Mutations in an antibody Fv modelled against a Streptomyces GntR-family regulator

The target was a GntR-family regulatory protein from Streptomyces, possibly a single domain of it. The site was a largely helical surface with adjoining loops, rich in threonines and basic side chains. Every structure and binding outcome described here was computed rather than measured.

Target sequence: MVWRAYLVQVIEFAPDRPRWRQVADVIRQRIADGTYQPGTRVPSVVEMLEEFGIATTTGQKVHRGLRSEGLIYTESGMGSFVSRNAAEILKAAARSSDGS

Starting Fv: VH: QVQLVQSGAEVKKPGASVKVSCKASGYTFTSDESNWVRQAPGQGLEWMGWIDTDDGDTNYAQKVQGRVTMTADTSTSTAYMDLRSLRSDDTAVYYCAREVVGRGVKYGGGFTVWGQGTTVTVSS VL: DIVMTQTPLSLSVTPGQPASISCKSSQSLVQDEDTGLLYWYLQKPGQPPQLLIYEVSNRFSGVPDRFSGSGSGTDFTLKISRVEAEDVGIYYCMQLLETPPTFGQGTKVEIK

The predicted pose of the binder on its target:
């Protein structure tokens, strides 16, 4: 039997970057690695408050940022979901960064 | 220990502009967003928008879109709300508000810190 | 926008008696769990609003335990088990689930 210590993954926020952007980066990575599949729900504002220790308005800003990138869409009263073309959007972004 | 202090009362004529300030003090900081909420005499509370005091990003309520500009000065921890083309129905008390985050509040306690309010009277 | 509807809009209460205020949202404030982003404020005469209850049922620091919040989905309730003179004012519910944040119309509580 294997038992692990409870590991609470709390981001150590960098003090020189906005918290909402750092949380958005985590969500984007989870979309990229398939943790959140197209058409499935991304964390709600409440879930982001609990996981990341951010204010509600910060969580709303995370969703707005991801939505403006086209990575998620929001259905009023149902939540926010991974866009069907999220993988294509992320591949395009990765090709842009390859020249670094 | 966070305190929000607003600028003083204003009397304006229709068509003028008003700029209200909200200075945050205290070391235990709130979220980056400074919210603005107004209350007309005898009326309820109406959210007007927020300004992210770190990066200057904004989000405005539809009813005031195009007439409001929110700005921030991070060096003084001060947020500003500029409302243009004033009408008599803009007569209200204007509040700034922020959420407290950190230990002792399990993340996101709503608008927990409010400024004292700034009365803006628009009359001819 | 999520419309928040409070009832009653006015409430006259004998001191020491209970009071109950209803808040209904035009859409569910709960996405996965029973916890919603629903808040209650008291605005005493001449003061800014002050937070009473956060996330449906949690009393804010310093709020007496005669105040309690409950509800889920679209229906939420604030209860005051024994109304005292200092509880006079206007009570607002607010949602923070979606932008714009929206408030109920307010419930004026008076002592009769």
């Amino acid at each position: 039997m294997v038992w692990r210590a409870y590991l609470v993954q709390v981001i150590e926020f960098a003090p020189d970057r906005p918290r909402w952007r750092q949380v958005a980066d985590v969500i984007r990575q989870r979309i990229a690695d398939g943790t959140y599949q197209p058409g499935t729900r991304v964390p709600s504002v409440v879930e982001m408050l609990e996981e990341f220790g951010i204010a509600t308005t910060t969580g709303q800003k995370v969703h707005r940022g991801l939505r403006s990138e086209g990575l998620i869409y929001t259905e009023s009263g149902m939540g926010s979901f991974v866009s069907r073309n999220a993988a294509e959007i992320l591949k395009a972004a990765a090709r842009s960064s390859d020249g670094s | 220990q966070v305190q929000l202090v607003q600028s003083g009362a204003e009397v304006k004529k229709p068509g003028a502009s008003v700029k209200v300030s909200c200075k945050a003090s205290g070391y235990t900081f709130t979220s980056d967003e400074s919210n603005w909420v107004r209350q007309a005499p005898g009326q309820g509370l109406e959210w007007m928008g927020w300004i992210d005091t770190d990066d200057g990003d904004t989000n405005y309520a539809q009813k005031v879109q195009g007439r409001v500009t929110m700005t921030a000065d991070t060096s003084t921890s001060t947020a500003y709300m500029d409302l243009r083309s004033l009408r008599s129905d803009d007569t209200a008390v204007y509040y700034c508000a922020r959420e407290v985050v950190g230990r002792g509040v399990k993340y996101g306690g709503g608008f927990t810190v409010w400024g004292q309010g700034t009365t803006v009277t628009v009359s001819s | 926008d999520i419309v928040m509807t409070q009832t009653p809009l006015s409430l006259s209460v004998t001191p020491g008696q209970p009071a109950s205020i209803s808040c209904k949202s035009s859409q569910s404030l709960v996405q996965d769990e029973d916890t919603g982003l629903l808040y209650w404020y008291l605005q005493k005469p001449g003061q800014p609003p002050q937070l009473l209850i956060y996330e449906v049922s949690n009393r804010f620091s310093g709020v007496p335990d005669r105040f309690s919040g409950s509800g889920s989905g679209t229906d939420f309730t604030l209860k005051i088990s024994r109304v005292e003179a200092e509880d006079v004012g206007i009570y607002y519910c607010m949602q923070l689930l979606e932008t714009p944040p929206t408030f109920g119309q307010g419930t004026k509580v008076e002592i009769k």

Binder residues carry the prefix VH or VL and are numbered sequentially along each chain; residues without a prefix belong to the target. In the starting model, VH E33 and VH E99 hydrogen-bonded to the T56–T58 stretch, CDR-H2 aspartates met W20, K61 and R64, and VL leucines rested against V45, V46 and T56. Each round was compared with the parent sequence, the best design up to that point, which was replaced only when a variant improved on it.

Round 1 tested VH E99→M in CDR-H3. According to the prediction, the variant bound about as well as the parent sequence. Methionine still touched A55 but could not reproduce the glutamate's hydrogen bonds to T56 and T57. The pose shifted, and new contacts from VH D32 to T58 and from VH D54 to P18 and R19 may have compensated.

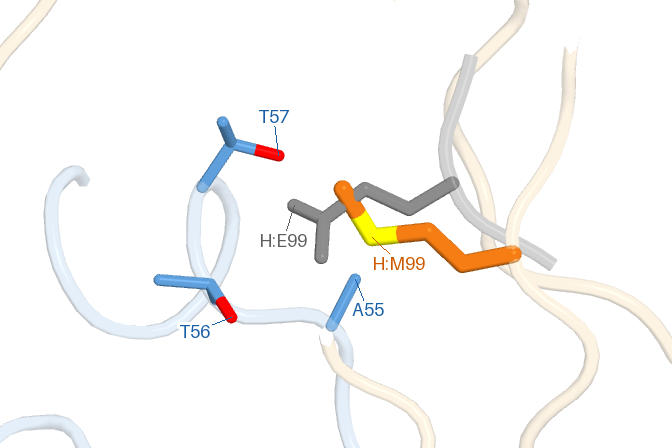
VH E99→M beside A55, T56 and T57, with the old side chain in gray, the new one in orange and target residues in blue. The close-ups each come from a single predicted structure, whose polar contacts are dashed; some don't hold up in repeat predictions, and the text doesn't count them.

Round 2 tested VH S31→H + VH E99→N. Of the parent sequence and this variant, neither was clearly the better predicted binder. The shorter asparagine lost the bonds to T56 and T57, while the CDR-H1 histidine reached R19. Again the pose moved and VH D54 bonded to the R19 backbone, possibly offsetting the loss.

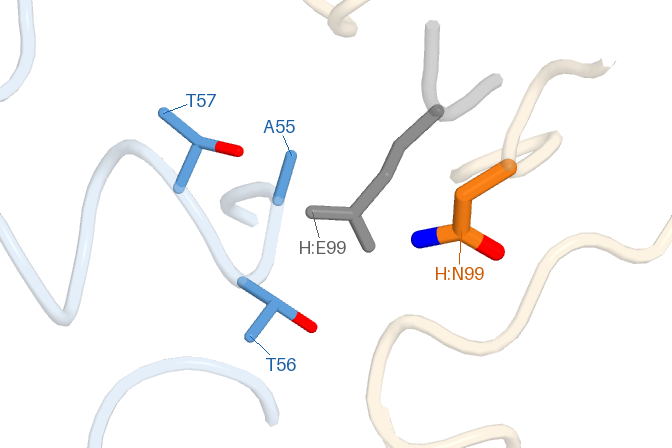
VH E99→N with target A55, T56 and T57.

In round 3, VL E33→P in CDR-L1 made the modelled interaction stronger and was carried forward. Neither residue held a steady target contact, so the effect was presumably indirect. Proline may have stiffened the loop or relieved its crowding of negative charge. Elsewhere, VH D54 gained contact with P18 and VL E55 with V46, while VL L37 left T56.

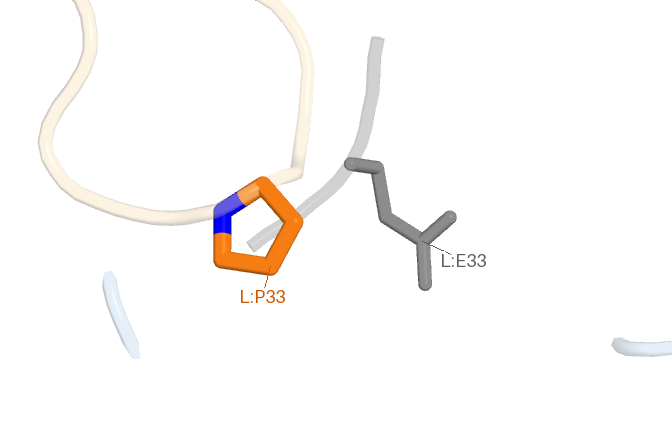
VL E33→P, with no target residue near enough to be drawn.

In round 4, VL D32→T + VL L97→I left the binder neither tighter nor looser in the prediction. In CDR-L1, threonine removed an unfavorable approach to E47 but also a salt bridge with R41, instead making backbone-mediated bonds with R41 and G77 and touching M78. The CDR-L3 isoleucine bonded to Q60 through its backbone. Gains and losses apparently balanced.

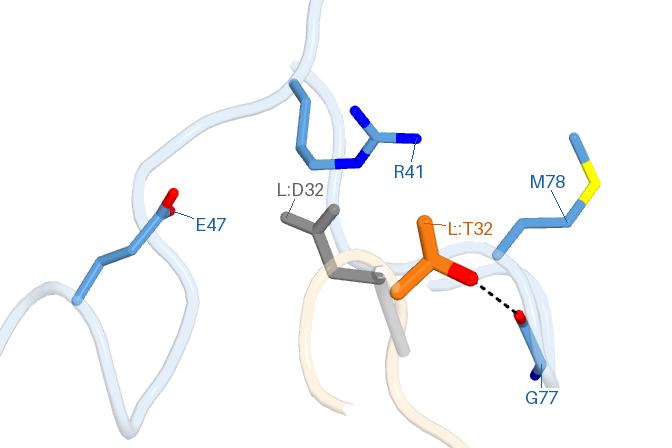
VL D32→T with target R41, E47, G77 and M78.

The round 5 variant, VH D57→E, was computed to bind much like the parent sequence. The longer CDR-H2 side chain kept the salt bridge with K61 and added one with R64. Either acid seemed to suit this basic patch, and the extra reach brought no evident benefit.

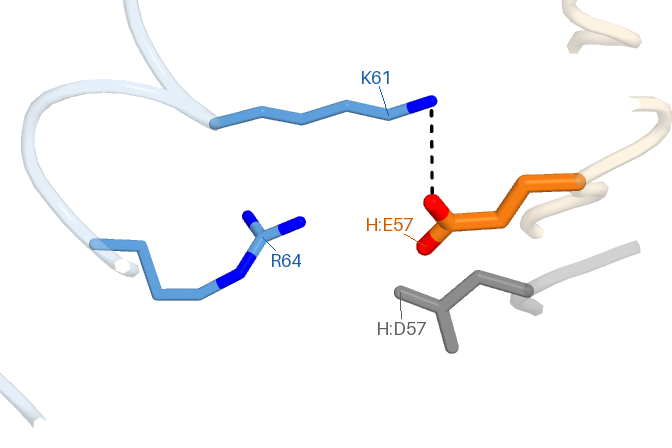
VH D57→E with target K61 and R64.

Round 6 tested VH D32→N in CDR-H1, which was predicted to bind better and entered the parent sequence. The aspartate had made no steady contact, whereas asparagine lay against R19 and hydrogen-bonded to it. The neighboring VH E33 also settled against T58. A neutral amide may have been easier to accommodate beside that glutamate than another acid.

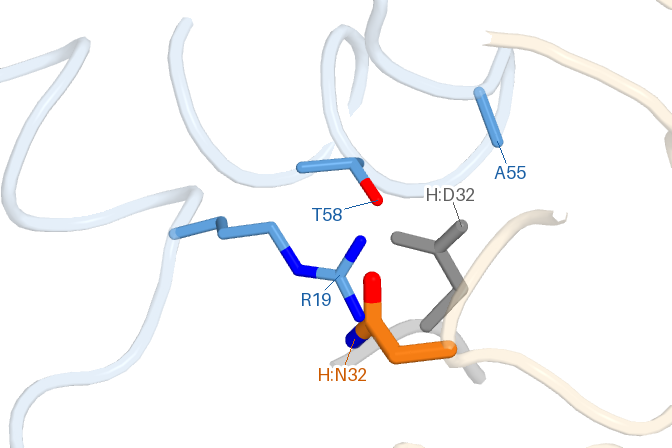
VH D32→N with target R19, A55 and T58.

Round 7 tested VH G108→D + VL L96→G, and the parent sequence remained the better predicted binder. In CDR-L3, glycine kept the backbone bond to Q60 but lost the leucine's contact with T56. In CDR-H3, aspartate gave up the glycine's faint contact with L49 and T56. The uncovered threonine was a plausible cause, although the mutations were not separated here.

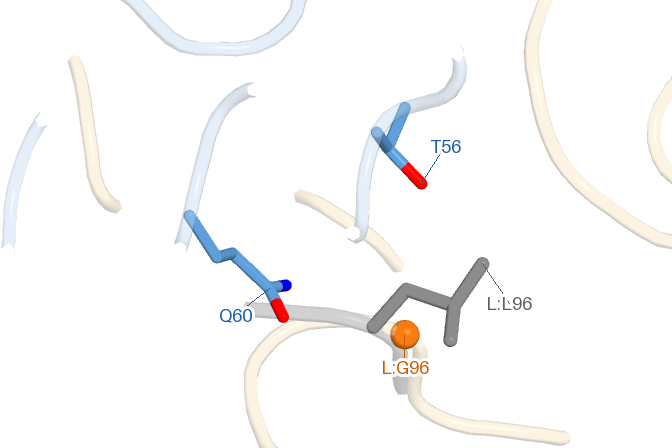
VL L96→G with target T56 and Q60.

In round 8, VH D57→N + VH V101→N made the modelled interaction far weaker. Neutralizing VH D57 removed its salt bridge with K61. In CDR-H3, asparagine traded the valine's nonpolar fit against G53, I54 and A55 for a bond to the I54 backbone. VH N32 also lost R19. Either mutation, or both, could have been responsible.

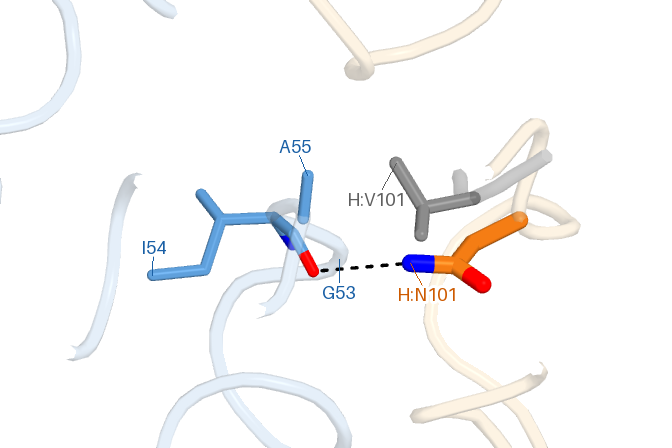
VH V101→N with target G53, I54 and A55.

In round 9, VL L96→S gave a looser predicted binder. Like glycine, serine preserved the backbone bond to Q60 but no longer covered T56, and VH E33 fitted less closely against T58. With only one mutation present, this suggested that the leucine side chain itself contributed.

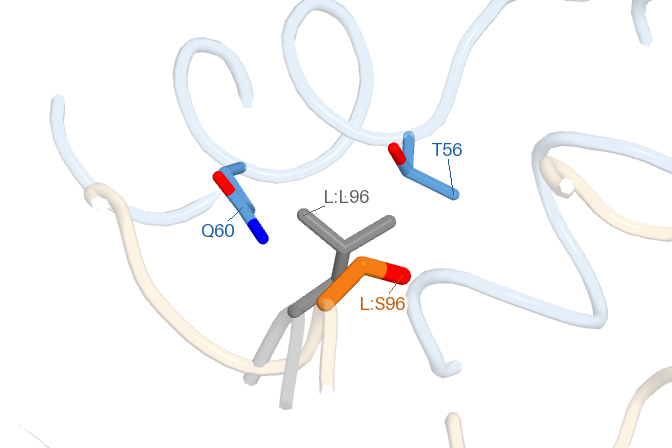
VL L96→S with target T56 and Q60.

The round 10 variant, VH K106→S, was about equal to the parent sequence in computed binding. Neither side chain at this CDR-H3 position engaged the target steadily, which probably explained why the lysine's charge and length were dispensable.

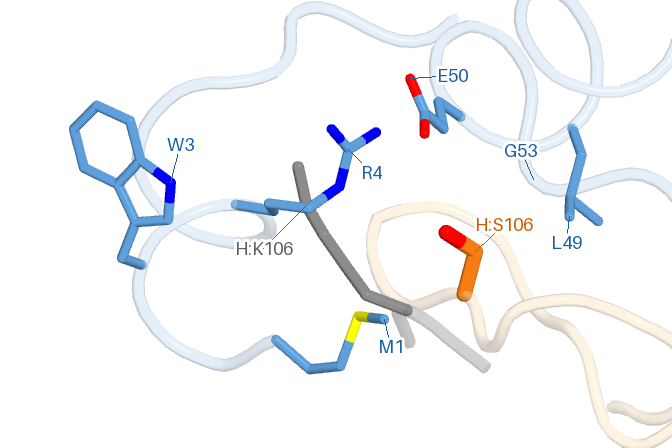
VH K106→S with nearby target residues, including L49, E50 and G53.

Round 11 tested VH S31→T + VH D55→S, predicted to bind far worse than the parent sequence. The threonine rested on A55. In CDR-H2, serine stayed against P18 but lost the aspartate's hydrogen bond to W20 and salt bridge with K61. VH N32 and VH D54 also lost their bonds to R19. Removing the carboxylate was the likelier cause, though it was not isolated.

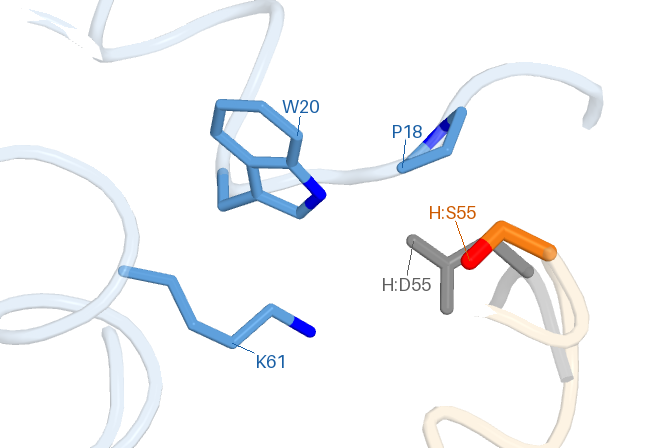
VH D55→S with target P18, W20 and K61.

Round 12 tested VH E99→Y + VH K106→I; of the two designs, the parent sequence was by far the better predicted binder. Tyrosine touched A55 but made none of the glutamate's bonds to T56 and T57, while isoleucine reached L49 and E50. The pose shifted, and VH E33 lost its bonds to T58. The new contacts apparently could not repay this disruption.

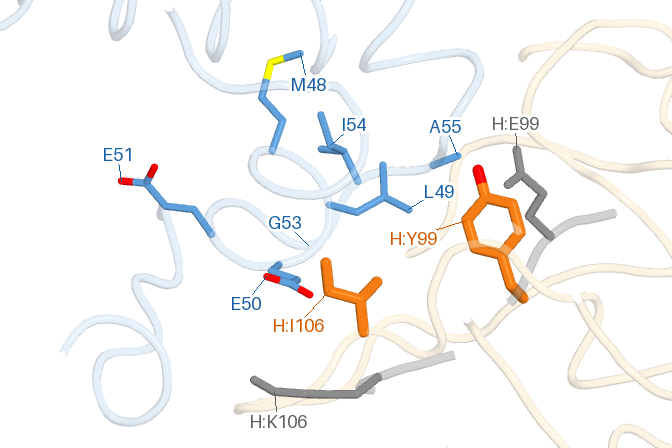
VH E99→Y + VH K106→I with target M48 to E51 and G53 to A55.

In round 13, VH E99→T weakened the modelled interaction. Threonine only grazed A55 and seemed too short to bond to T56 and T57. Similar losses had been tolerated in rounds 1 and 2, but those variants came from an earlier parent sequence and had found compensating poses.

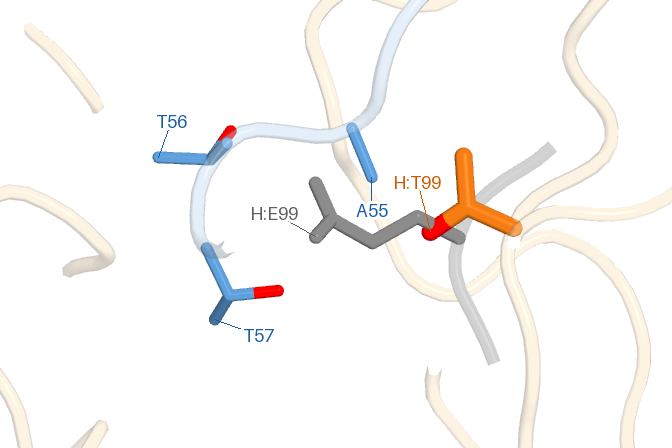
VH E99→T with target A55, T56 and T57.

In round 14, VL Q31→E in CDR-L1 produced a tighter predicted binder and was kept. Glutamate retained the glutamine's contacts with S44 and V45, added hydrogen bonds to the V45 backbone and H63, and bonded to R41 through its own backbone. A carboxylate, being a strong acceptor, plausibly suited the exposed backbone at the start of this helix. VL V30 and VL D32 gained contacts with G77 and S44, respectively.

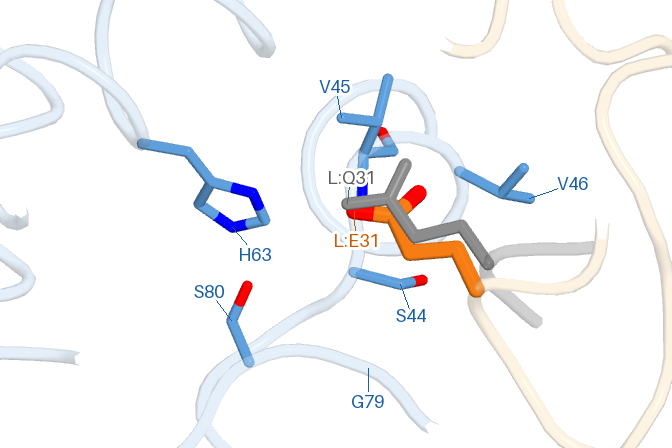
VL Q31→E with target residues including S44, V45, V46 and H63.

The round 15 variant, VH E99→P, was computed to be a much weaker binder than the parent sequence. Proline scarcely reached A55 and had no polar side chain to offer T56 or T57. VH N32 and VH E33 each lost a bond to T58, suggesting that the disturbance spread to CDR-H1.

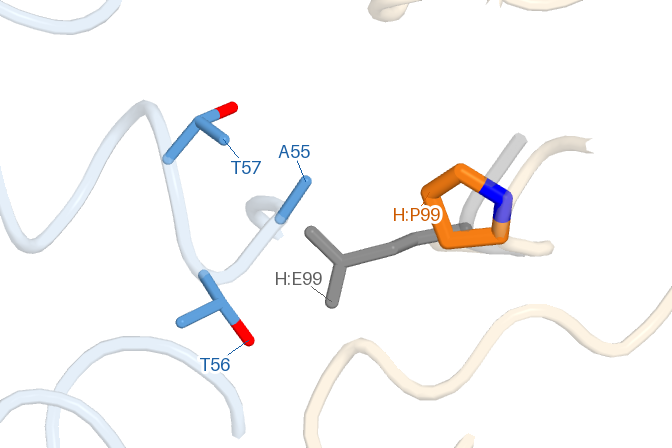
VH E99→P with target A55, T56 and T57.

Round 16 tested VL L96→I, which according to the prediction bound far worse. Isoleucine kept both the T56 contact and the backbone bond to Q60, so its own contacts did not explain the result. Branching nearer the backbone may have displaced the adjacent CDR-L1, where VL V30 lost G77 and VL D32 lost S44.

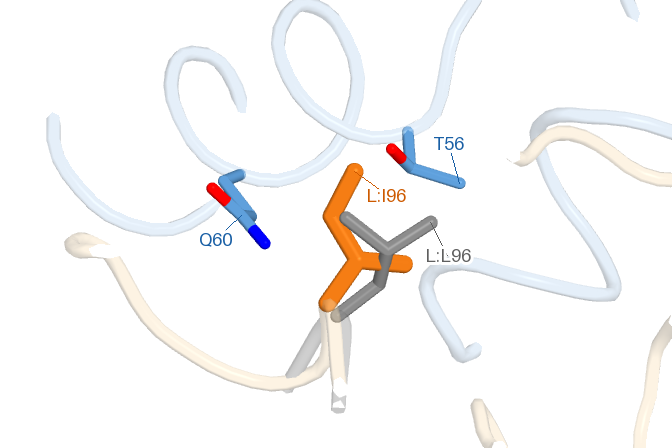
VL L96→I with target T56 and Q60.

Round 17 tested VH R103→P + VL P101→Y; the variant was the better predicted binder and became the parent sequence. In CDR-H3, proline sat against Q9, which arginine had only brushed. In CDR-L3, tyrosine replaced a residue with no steady contact, lying against T57 and hydrogen-bonding to Q60, while VL T99 lost its bond to Q60. VH D57 also gained a salt bridge with R64. Neither mutation could be credited alone.

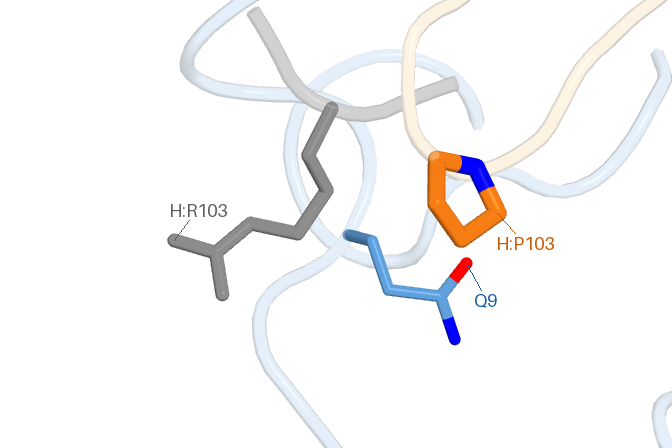
VH R103→P with target Q9, the old binder superimposed on the new pose.

In round 18, VH E33→S + VH D55→K made the predicted interaction far weaker. The variant could not be placed reliably on the target, so its contacts were unknown. Serine probably could not replace the glutamate's bonds to T57 and T58, and lysine put a positive charge where aspartate had paired with K61.

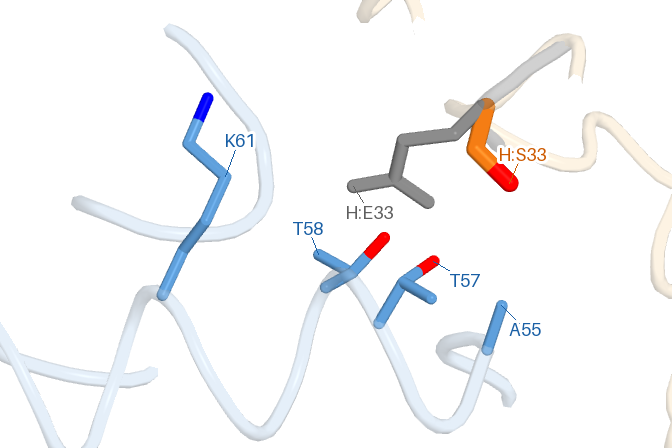
VH E33→S with target A55, T57, T58 and K61, the variant superimposed on the earlier design's pose.

The best design was the round 17 variant, carrying VH D32→N + VH R103→P + VL Q31→E + VL E33→P + VL P101→Y. It was predicted to bind far better than the starting Fv, with a confidently modelled interface.

Final Fv: VH: QVQLVQSGAEVKKPGASVKVSCKASGYTFTSNESNWVRQAPGQGLEWMGWIDTDDGDTNYAQKVQGRVTMTADTSTSTAYMDLRSLRSDDTAVYYCAREVVGPGVKYGGGFTVWGQGTTVTVSS VL: DIVMTQTPLSLSVTPGQPASISCKSSQSLVEDPDTGLLYWYLQKPGQPPQLLIYEVSNRFSGVPDRFSGSGSGTDFTLKISRVEAEDVGIYYCMQLLETPYTFGQGTKVEIK

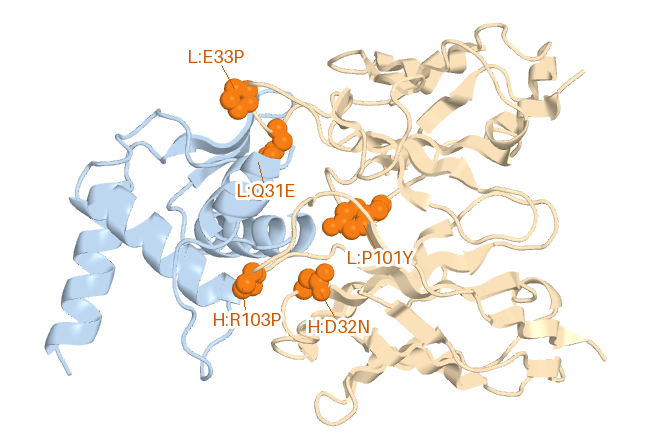
The final complex, with the target in pale blue, the binder in pale orange and side chains that differ from the start as orange spheres.

Overall, the predictions favored acidic side chains facing this target's threonines and basic residues: glutamates at VH 33 and VH 99 for T56–T58, and carboxylates at VH 52, 54, 55 and 57 for R19, W20, K61 and R64. Nonpolar contact came from VH W50 on K61, VH V101 on L49 and G53–A55, and VL L96 on T56. Glutamate was preferred at VL 31, against S44 and V45, as were proline at VL 33 and asparagine at VH 32, although the latter's R19 contact was not evident in the final model. Tyrosine at VL 101 and proline at VH 103 were supported only as a pair.

The predictions argued against shrinking VL L96 or changing it to isoleucine, and against replacing VH E99 once the interface had improved. Paired mutations that removed the negative charge at VH 55 or VH 57 also fared poorly. Added contacts alone were an unreliable guide: the favored designs kept the acidic core and built around it.